# Nanobody variants against an Alkalibacterium DUF3892 protein

The target was the DUF3892 domain-containing protein from Alkalibacterium: MLLYATKIKMYPGCTDSLRCQDIESICLEGSNNKTYHLRETVHALLKYNPKTVAVKNEEKFFLEAATSPTGNPYVRTENHSKKSDPLLSLPRL

The starting nanobody, numbered sequentially rather than by an antibody scheme: QVQLVESGGGLVQPGGSLRLSCAASGFNFEENDMNWVRQPPGKGLEWVSAILWDLGSSYYADSVEGRFTIIRDNDKKMVYLQMTSLKTEDTAVYYCARVRNPDDDGSSVRGGPEGQGTQVTVSS

In silico complex, binder last:
């Protein structure tokens, strides 16, 4: 079953950030439910289950697990562009 | 009122084992992911483990995978962290945490744990 990322929550002080590394949690929506998950949880989920989470926007973009230069887990879209990641276009809380 | 009460911490030697408990009340426990996070001395919060409510899956930080097991009991509204092969690097205050729905109150789990935590000290 495919899950959709529908909203993001940024870390405090990062509400306007253009970096996926500043995403704290992601709202995932399945067939019946929507729940927020910490970025580390989604990262670990994607390591085991590639291509199971996509951005729900006008086009479909799969998410992937990524690691920052300092070793911190985060998530981004596959084949991301360095200037514009569809995940960052989701509504922010 | 939401309450998360951690217990089971203590002083243990390297290579030892410990089981942490978290009693939850005041929210719909069965429909929430539950997490363990920890705060090592002088450092920020570090994610340790999650157990998902709807997928039945458990996930772990690389530093603890293979040594720690997260368990939930929906009937008792309890979360456990079974720790084995403990290392000095595991010394921290351990908190259980839920991810609050930011739509409701804008809160973030990262902004603060909801319980007092339980101290785990691994020392020879």
């Amino acid at each position: 079953m495919l899950l959709y990322a529908t909203k993001i929550k940024m870390y405090p002080g990062c509400t306007d950030s253009l970096r996926c590394q500043d995403i704290e949690s992601i709202c995932l929506e399945g067939s019946n439910n929507k729940t927020y998950h910490l970025r580390e949880t989604v990262h670990a989920l994607l390591k085991y289950n590639p291509k199971t989470v996509a951005v729900k926007n006008e086009e479909k973009f799969f998410l992937e697990a990524a690691t920052s230069p300092t070793g911190n887990p985060y998530v981004r879209t596959e084949n991301h562009s360095k200037k514009s990641d569809p995940l960052l276009s989701l509504p922010r809380l | 009122q939401v309450q998360l009460v951690e217990s089971g911490g203590g002083l243990v030697q390297p290579g030892g084992s410990l089981r942490l408990s978290c009693a939850a009340s005041g929210f719909n426990f069965e429909e929430n992911d539950m997490n363990w996070v920890r705060q090592p001395p002088g450092k920020g919060l570090e994610w340790v483990s999650a157990i998902l409510w709807d997928l039945g899956s458990s996930y772990y930080a690389d530093s603890v995978e293979g040594r720690f097991t997260i368990i939930r009991d929906n009937d008792k509204k309890m979360v456990y962290l079974q720790m084995t092969s403990l290392k000095t690097e595991d010394t921290a205050v351990y908190y259980c945490a839920r991810v609050r729905n930011p739509d409701d109150d804008g809160s973030s789990v990262r902004g603060g744990p909801e319980g007092q935590g339980t101290q785990v000290t691994v020392s020879s």

All structures and binding outcomes here were predicted by computer, not measured.

Design 1. The swap N101Q left predicted binding about the same. The binder's Asn101 had rested against target Tyr36. The longer glutamine also reached target Thr35 and hydrogen-bonded to the Tyr36 backbone, but binder Asp103 lost its salt bridge to target Lys7, perhaps cancelling the benefit. The starting sequence remained the baseline.

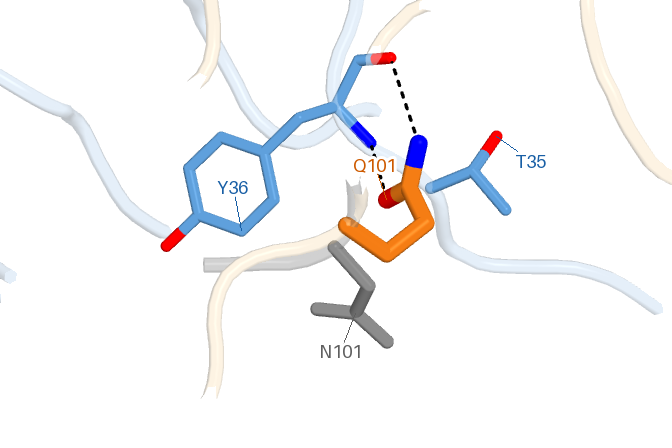
N101Q beside target Thr35 and Tyr36, with the old side chain gray, the new one orange and target residues blue. Dashes in these pictures mark polar contacts in a single prediction; a bond that most other predictions lack is treated as absent in the text.

Design 2. S108Q also made little predicted difference and was not kept. Serine's hydrogen bond to target Glu24 gave way to a faint glutamine contact with target Lys9, suggesting that the bond contributed little.

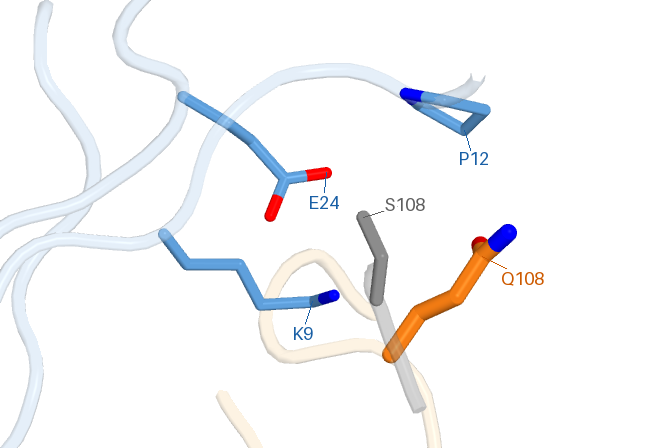
S108Q near target Lys9, Pro12 and Glu24.

Design 3. Together, D33S and Y59R brought a predicted loss. In the baseline, Asp33 hydrogen-bonded to target His37, and Tyr59 lay against Ala44 and Leu45 on a target helix. The variant could not be placed reliably. Serine may have been too short for the bond, or arginine ill suited to the nonpolar patch.

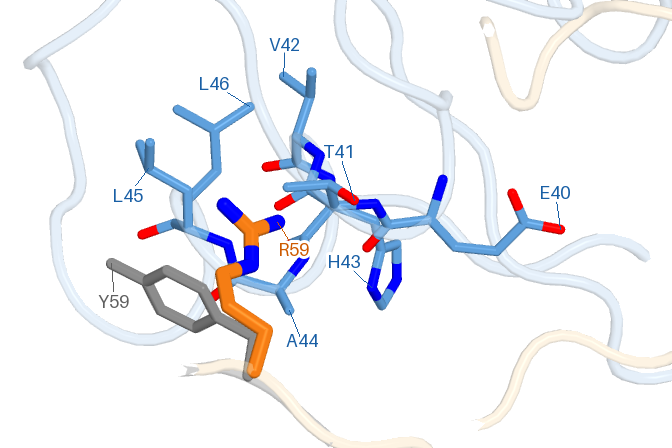
Y59R overlaid on the earlier pose, beside target Thr41, Ala44 and Leu45.

Design 4. Pairing N101Q with R110I produced a predicted gain and became the baseline. Arg110 had contacted target Tyr11, Glu24 and Leu38 and formed a salt bridge with Glu40, but it also sat near the target's positive Arg39. Isoleucine only grazed Glu24 and Leu38. Since Gln101 repeated its neutral trade from design 1, R110I probably made the difference, perhaps by relieving charge repulsion.

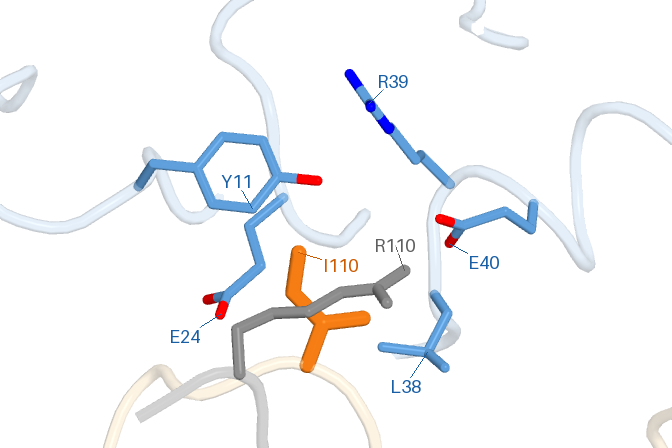
R110I among target Tyr11, Glu24, Leu38, Arg39 and Glu40.

Design 5. With P102G, predicted binding was far weaker. Proline had nestled against target Tyr36 and Leu93, and the glycine variant had no dependable pose. Removing the ring plausibly cost both nonpolar contact and loop stiffness.

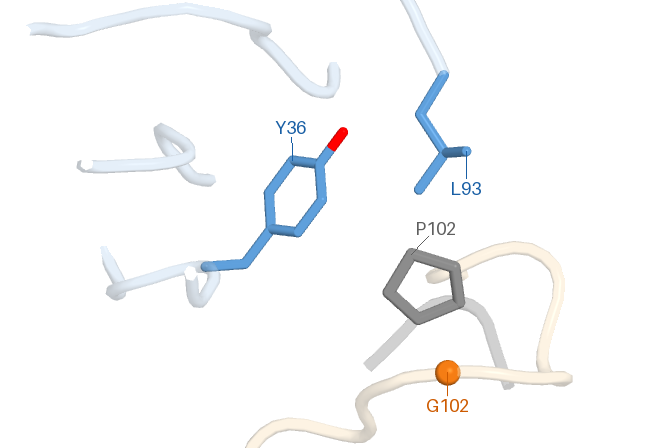
P102G beside target Tyr36 and Leu93.

Design 6. I110L left the prediction essentially unchanged, so isoleucine stayed. Leucine sat more firmly against target Leu38. Elsewhere, binder Tyr59 gained a hydrogen bond to target Asn49 while binder Trp53 lost one to target Thr35, apparently an even exchange.

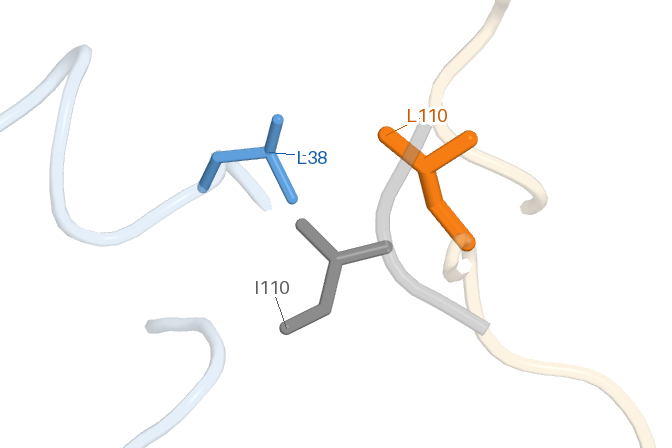
I110L near target Leu38, with the old binder overlaid on the new pose.

Design 7. The combination Y59V, S107R and S108M was predicted to destabilize the complex. Val59 kept tyrosine's contacts with target Ala44 and Leu45 and added Thr41. Binder position 107 still had no steady partner, and Met108 met target Lys9 as serine had. These contacts did not explain the loss.

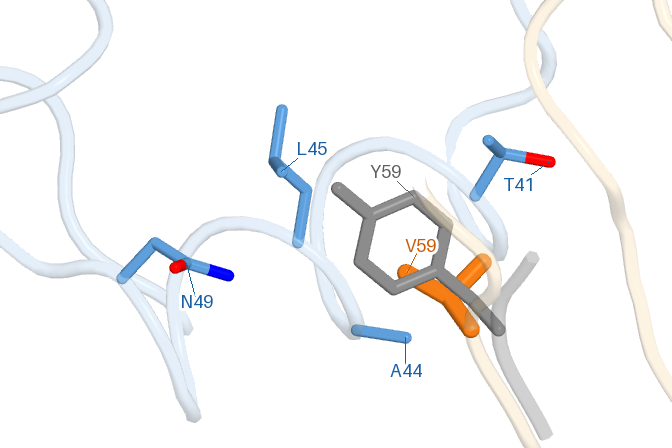
Y59V with target Thr41, Ala44, Leu45 and Asn49.

Design 8. N35D, S107L and V109I together weakened predicted binding. Binder Asp35 gained a hydrogen bond to target Thr41, Ile109 leaned on target Tyr36, and Leu107 found no partner, while binder Trp53 lost contact with target Asn33. Partly burying aspartate's charge may have been costly, but no swap was isolated.

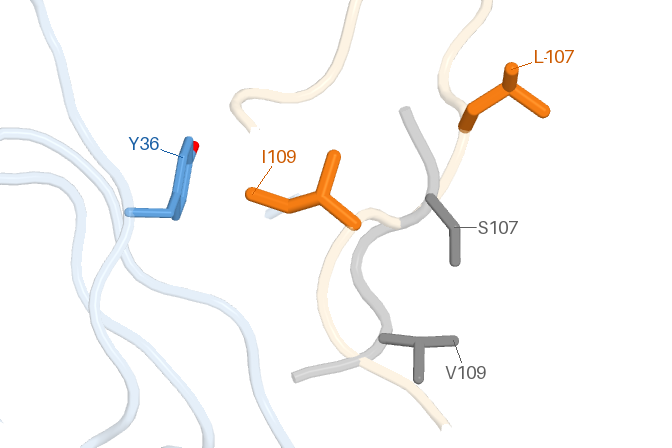
V109I and S107L with target Tyr36, the old binder overlaid on the new pose.

Design 9. V99Y caused a large predicted loss. Valine had fitted against Tyr36 and Leu38 on a target strand. No trustworthy pose emerged with tyrosine, whose ring was probably too big for that space.

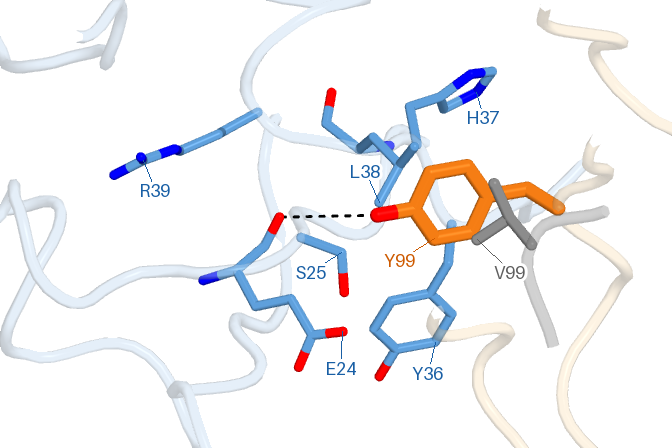
V99Y near target Tyr36, His37 and Leu38.

Design 10. Y59M was predicted to destabilize the complex severely. Tyrosine had covered target Ala44 and Leu45, whereas methionine left the binder's placement uncertain. A broad, rigid ring may suit this helix better than a flexible nonpolar chain.

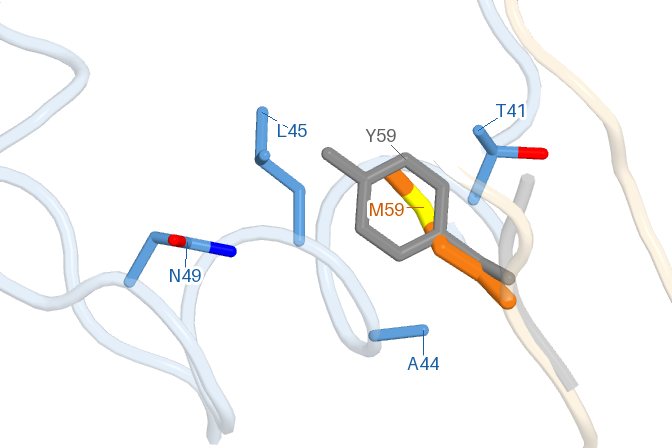
Y59M with target Thr41, Ala44, Leu45 and Asn49.

Design 11. Predicted binding was weaker with D54A. Aspartate had brushed target Asn33, Thr35 and His37. Alanine made no lasting contact, and binder Leu52 also lost touch with target His37. The aspartate may have helped position its loop along this polar edge.

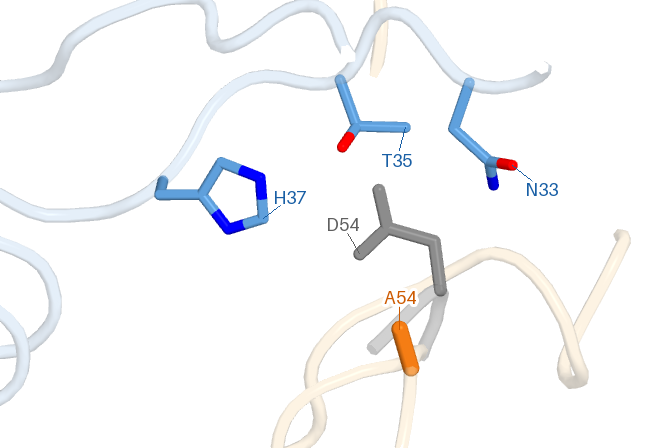
D54A near target Asn33, Thr35 and His37.

Design 12. I110S was predicted to stabilize the complex and joined the baseline. Serine gave up isoleucine's light contacts with target Glu24 and Leu38, but the backbone of neighboring binder Val109 gained a hydrogen bond to target Lys9. A small polar residue may have let the loop settle more favorably.

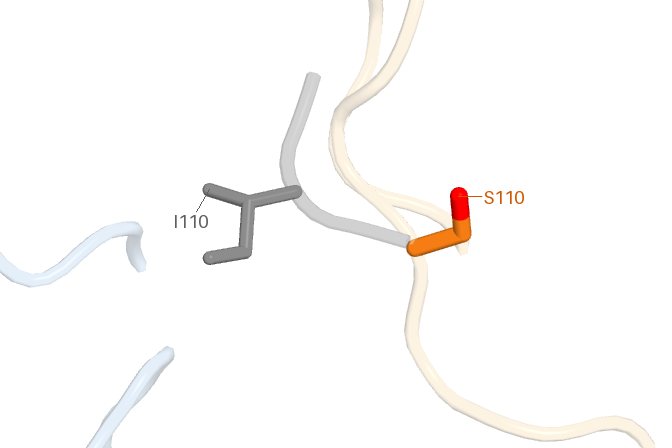
I110S, with the old binder overlaid on the new pose and no target residue close enough to draw.

Design 13. L55I plus G111K gave a predicted loss. Binder position 55 stayed peripheral, skimming target Met1 and Leu3 instead of Leu3 and Leu45. Lys111 pressed against target Leu38 and formed a salt bridge with Glu40, but binder Val109 lost its backbone bond to target Lys9. As with Arg110, pairing with target Glu40 did not guarantee a better design.

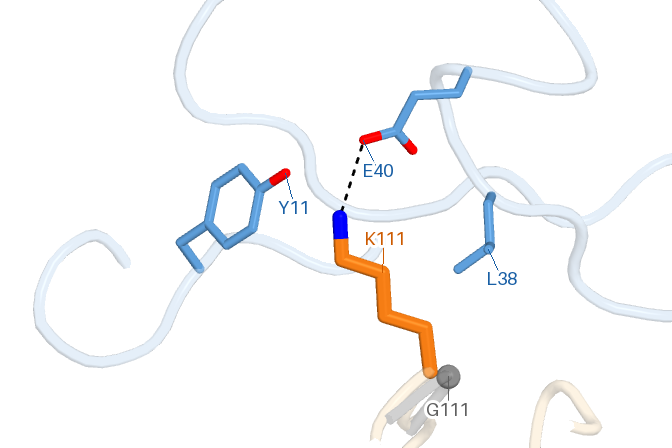
G111K beside target Tyr11, Leu38 and Glu40.

Design 14. P102G, now on the Ser110 baseline, again weakened predicted binding. Glycine lost target Leu93 and scarcely reached Tyr36. Binder Ser108 and Ser110 gained hydrogen bonds to target Glu24, but binder Val109 lost its hold on target Lys9 and Tyr36, suggesting that proline organized the wider loop.

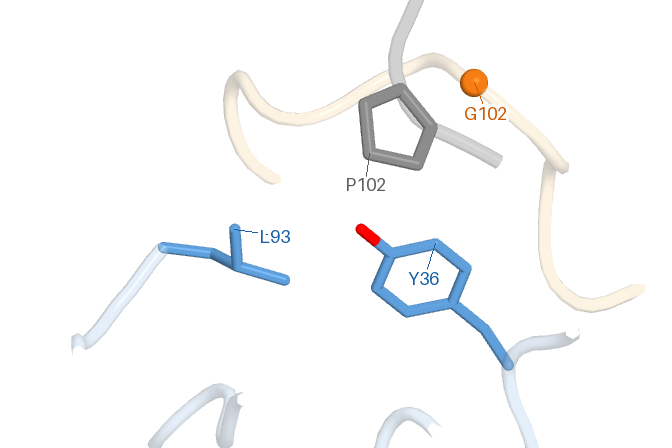
P102G with target Tyr36 and Leu93.

Design 15. D33R, A50D and V99L together led to a large predicted loss. Asp33 had bonded to target His37, Ala50 had sat against target Thr41, and Val99 against target Tyr36 and Leu38. Added bulk or altered charge could have disrupted any of these, and without a credible pose the cause stayed unclear.

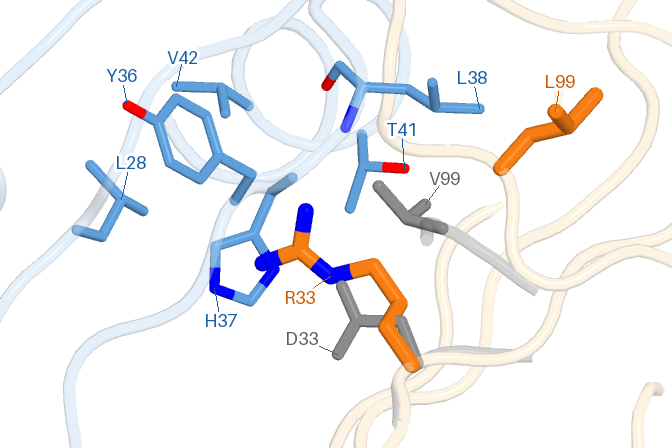
D33R and V99L overlaid on the earlier pose, near target Tyr36, His37, Leu38 and Thr41.

Design 16. With A50K and V109K, predicted binding was much weaker. Ala50 had contacted target Thr41, and Val109 target Lys9, Tyr36 and Leu93. The variant had no reliable placement. Lys50 may have crowded the helix, or Lys109 may have been repelled by target Lys9.

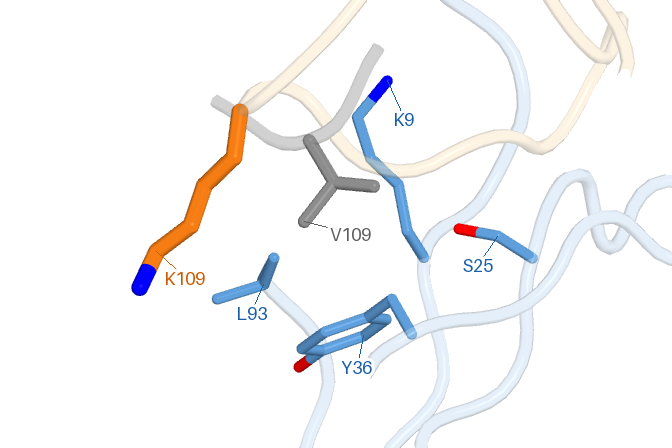
V109K overlaid on the earlier pose, near target Lys9, Ser25, Tyr36 and Leu93.

Design 17. E31Q with V109A made no appreciable predicted difference, and the baseline stood. Gln31 lightly touched target Thr35, where glutamate had no steady contact. Ala109 shed all of valine's contacts, while binder Tyr59 picked up target Tyr48. Valine's contribution thus looked modest or replaceable.

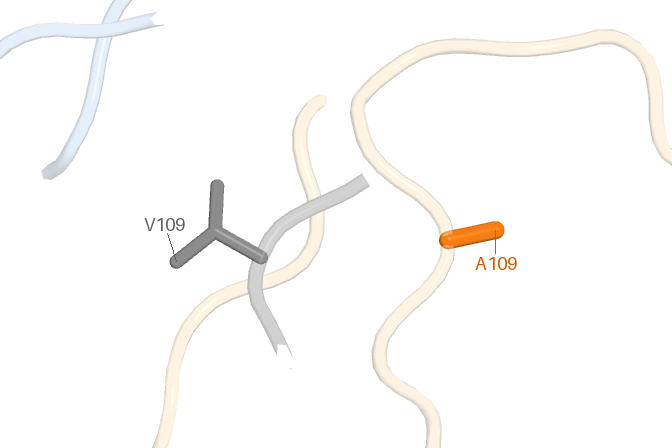
V109A, with the old binder overlaid on the new pose and no target residue within drawing range.

Design 18. L52Y produced a steep predicted loss. Leucine had rested on target Thr41, and tyrosine reached His37 and Leu45 as well. The added contacts did not account for the result, though fitting the larger ring may have strained the interface.

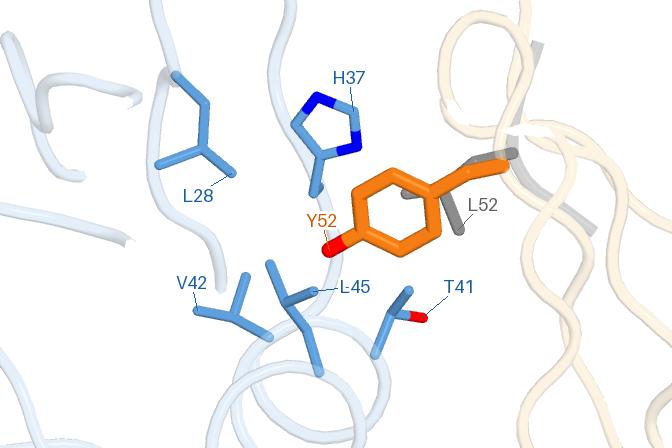
L52Y among target His37, Thr41 and Leu45.

Design 19. E31D, W53P and V109N together strengthened predicted binding, and all were kept. Asp31 gained a faint contact with target Thr35, Pro53 gave up tryptophan's contact there, and Asn109 only grazed target Lys9. Elsewhere, binder Asn35 settled against target Leu38, binder Val99 reached target His37, and the backbone of binder Ser108 hydrogen-bonded to target Lys9. The loops may have seated better, but no single swap could be credited.

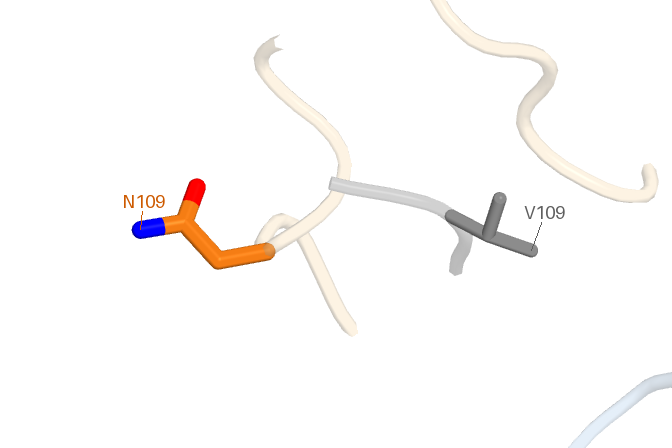
V109N, with the old binder overlaid on the new pose and no target residue near enough to show.

Design 19 was the best overall, carrying E31D, W53P, N101Q, V109N and R110S relative to the start. Its predicted binding was far stronger than the starting nanobody's, with moderate confidence in the modelled interface.

The final sequence: QVQLVESGGGLVQPGGSLRLSCAASGFNFEDNDMNWVRQPPGKGLEWVSAILPDLGSSYYADSVEGRFTIIRDNDKKMVYLQMTSLKTEDTAVYYCARVRQPDDDGSSNSGGPEGQGTQVTVSS

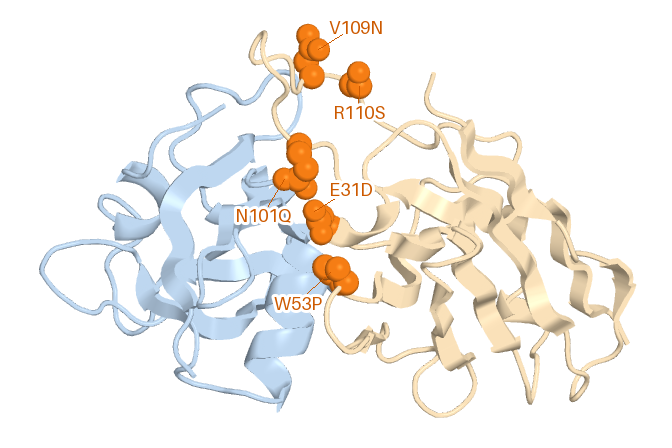
The whole final complex, with the target pale blue, the binder pale orange and side chains that differ from the start as orange spheres.

The predictions favored a binder that covered both the target's Thr35 to Leu38 strand and the following helix. On the strand, that meant compact, nonpolar Val99 and rigid Pro102 against target Tyr36, with Asp33 hydrogen-bonding to target His37 and Leu52 alongside. Binder Gln101 bonded to the strand's backbone, although that swap was neutral alone. Binder position 54 favored aspartate over alanine, and it finally bonded to target Asn32.

On the helix, the favored binder placed small Ala50 against target Thr41 and aromatic Tyr59 over target Ala44 and Leu45. Binder Trp47, Asp62 and Glu65 met target Glu40, Lys47 and Tyr48 respectively, but were never varied. At binder position 110, serine was preferred to larger nonpolar or positive residues, and the best designs held target Lys9 through the nearby loop backbone.

The predictions disfavored tyrosine at binder positions 52 and 99, glycine at 102, and loss of the ring at 59. Charged residues at 35, 50 and 111 appeared only in losing combinations, so that warning is less certain. Extra contacts alone were a poor guide to predicted binding.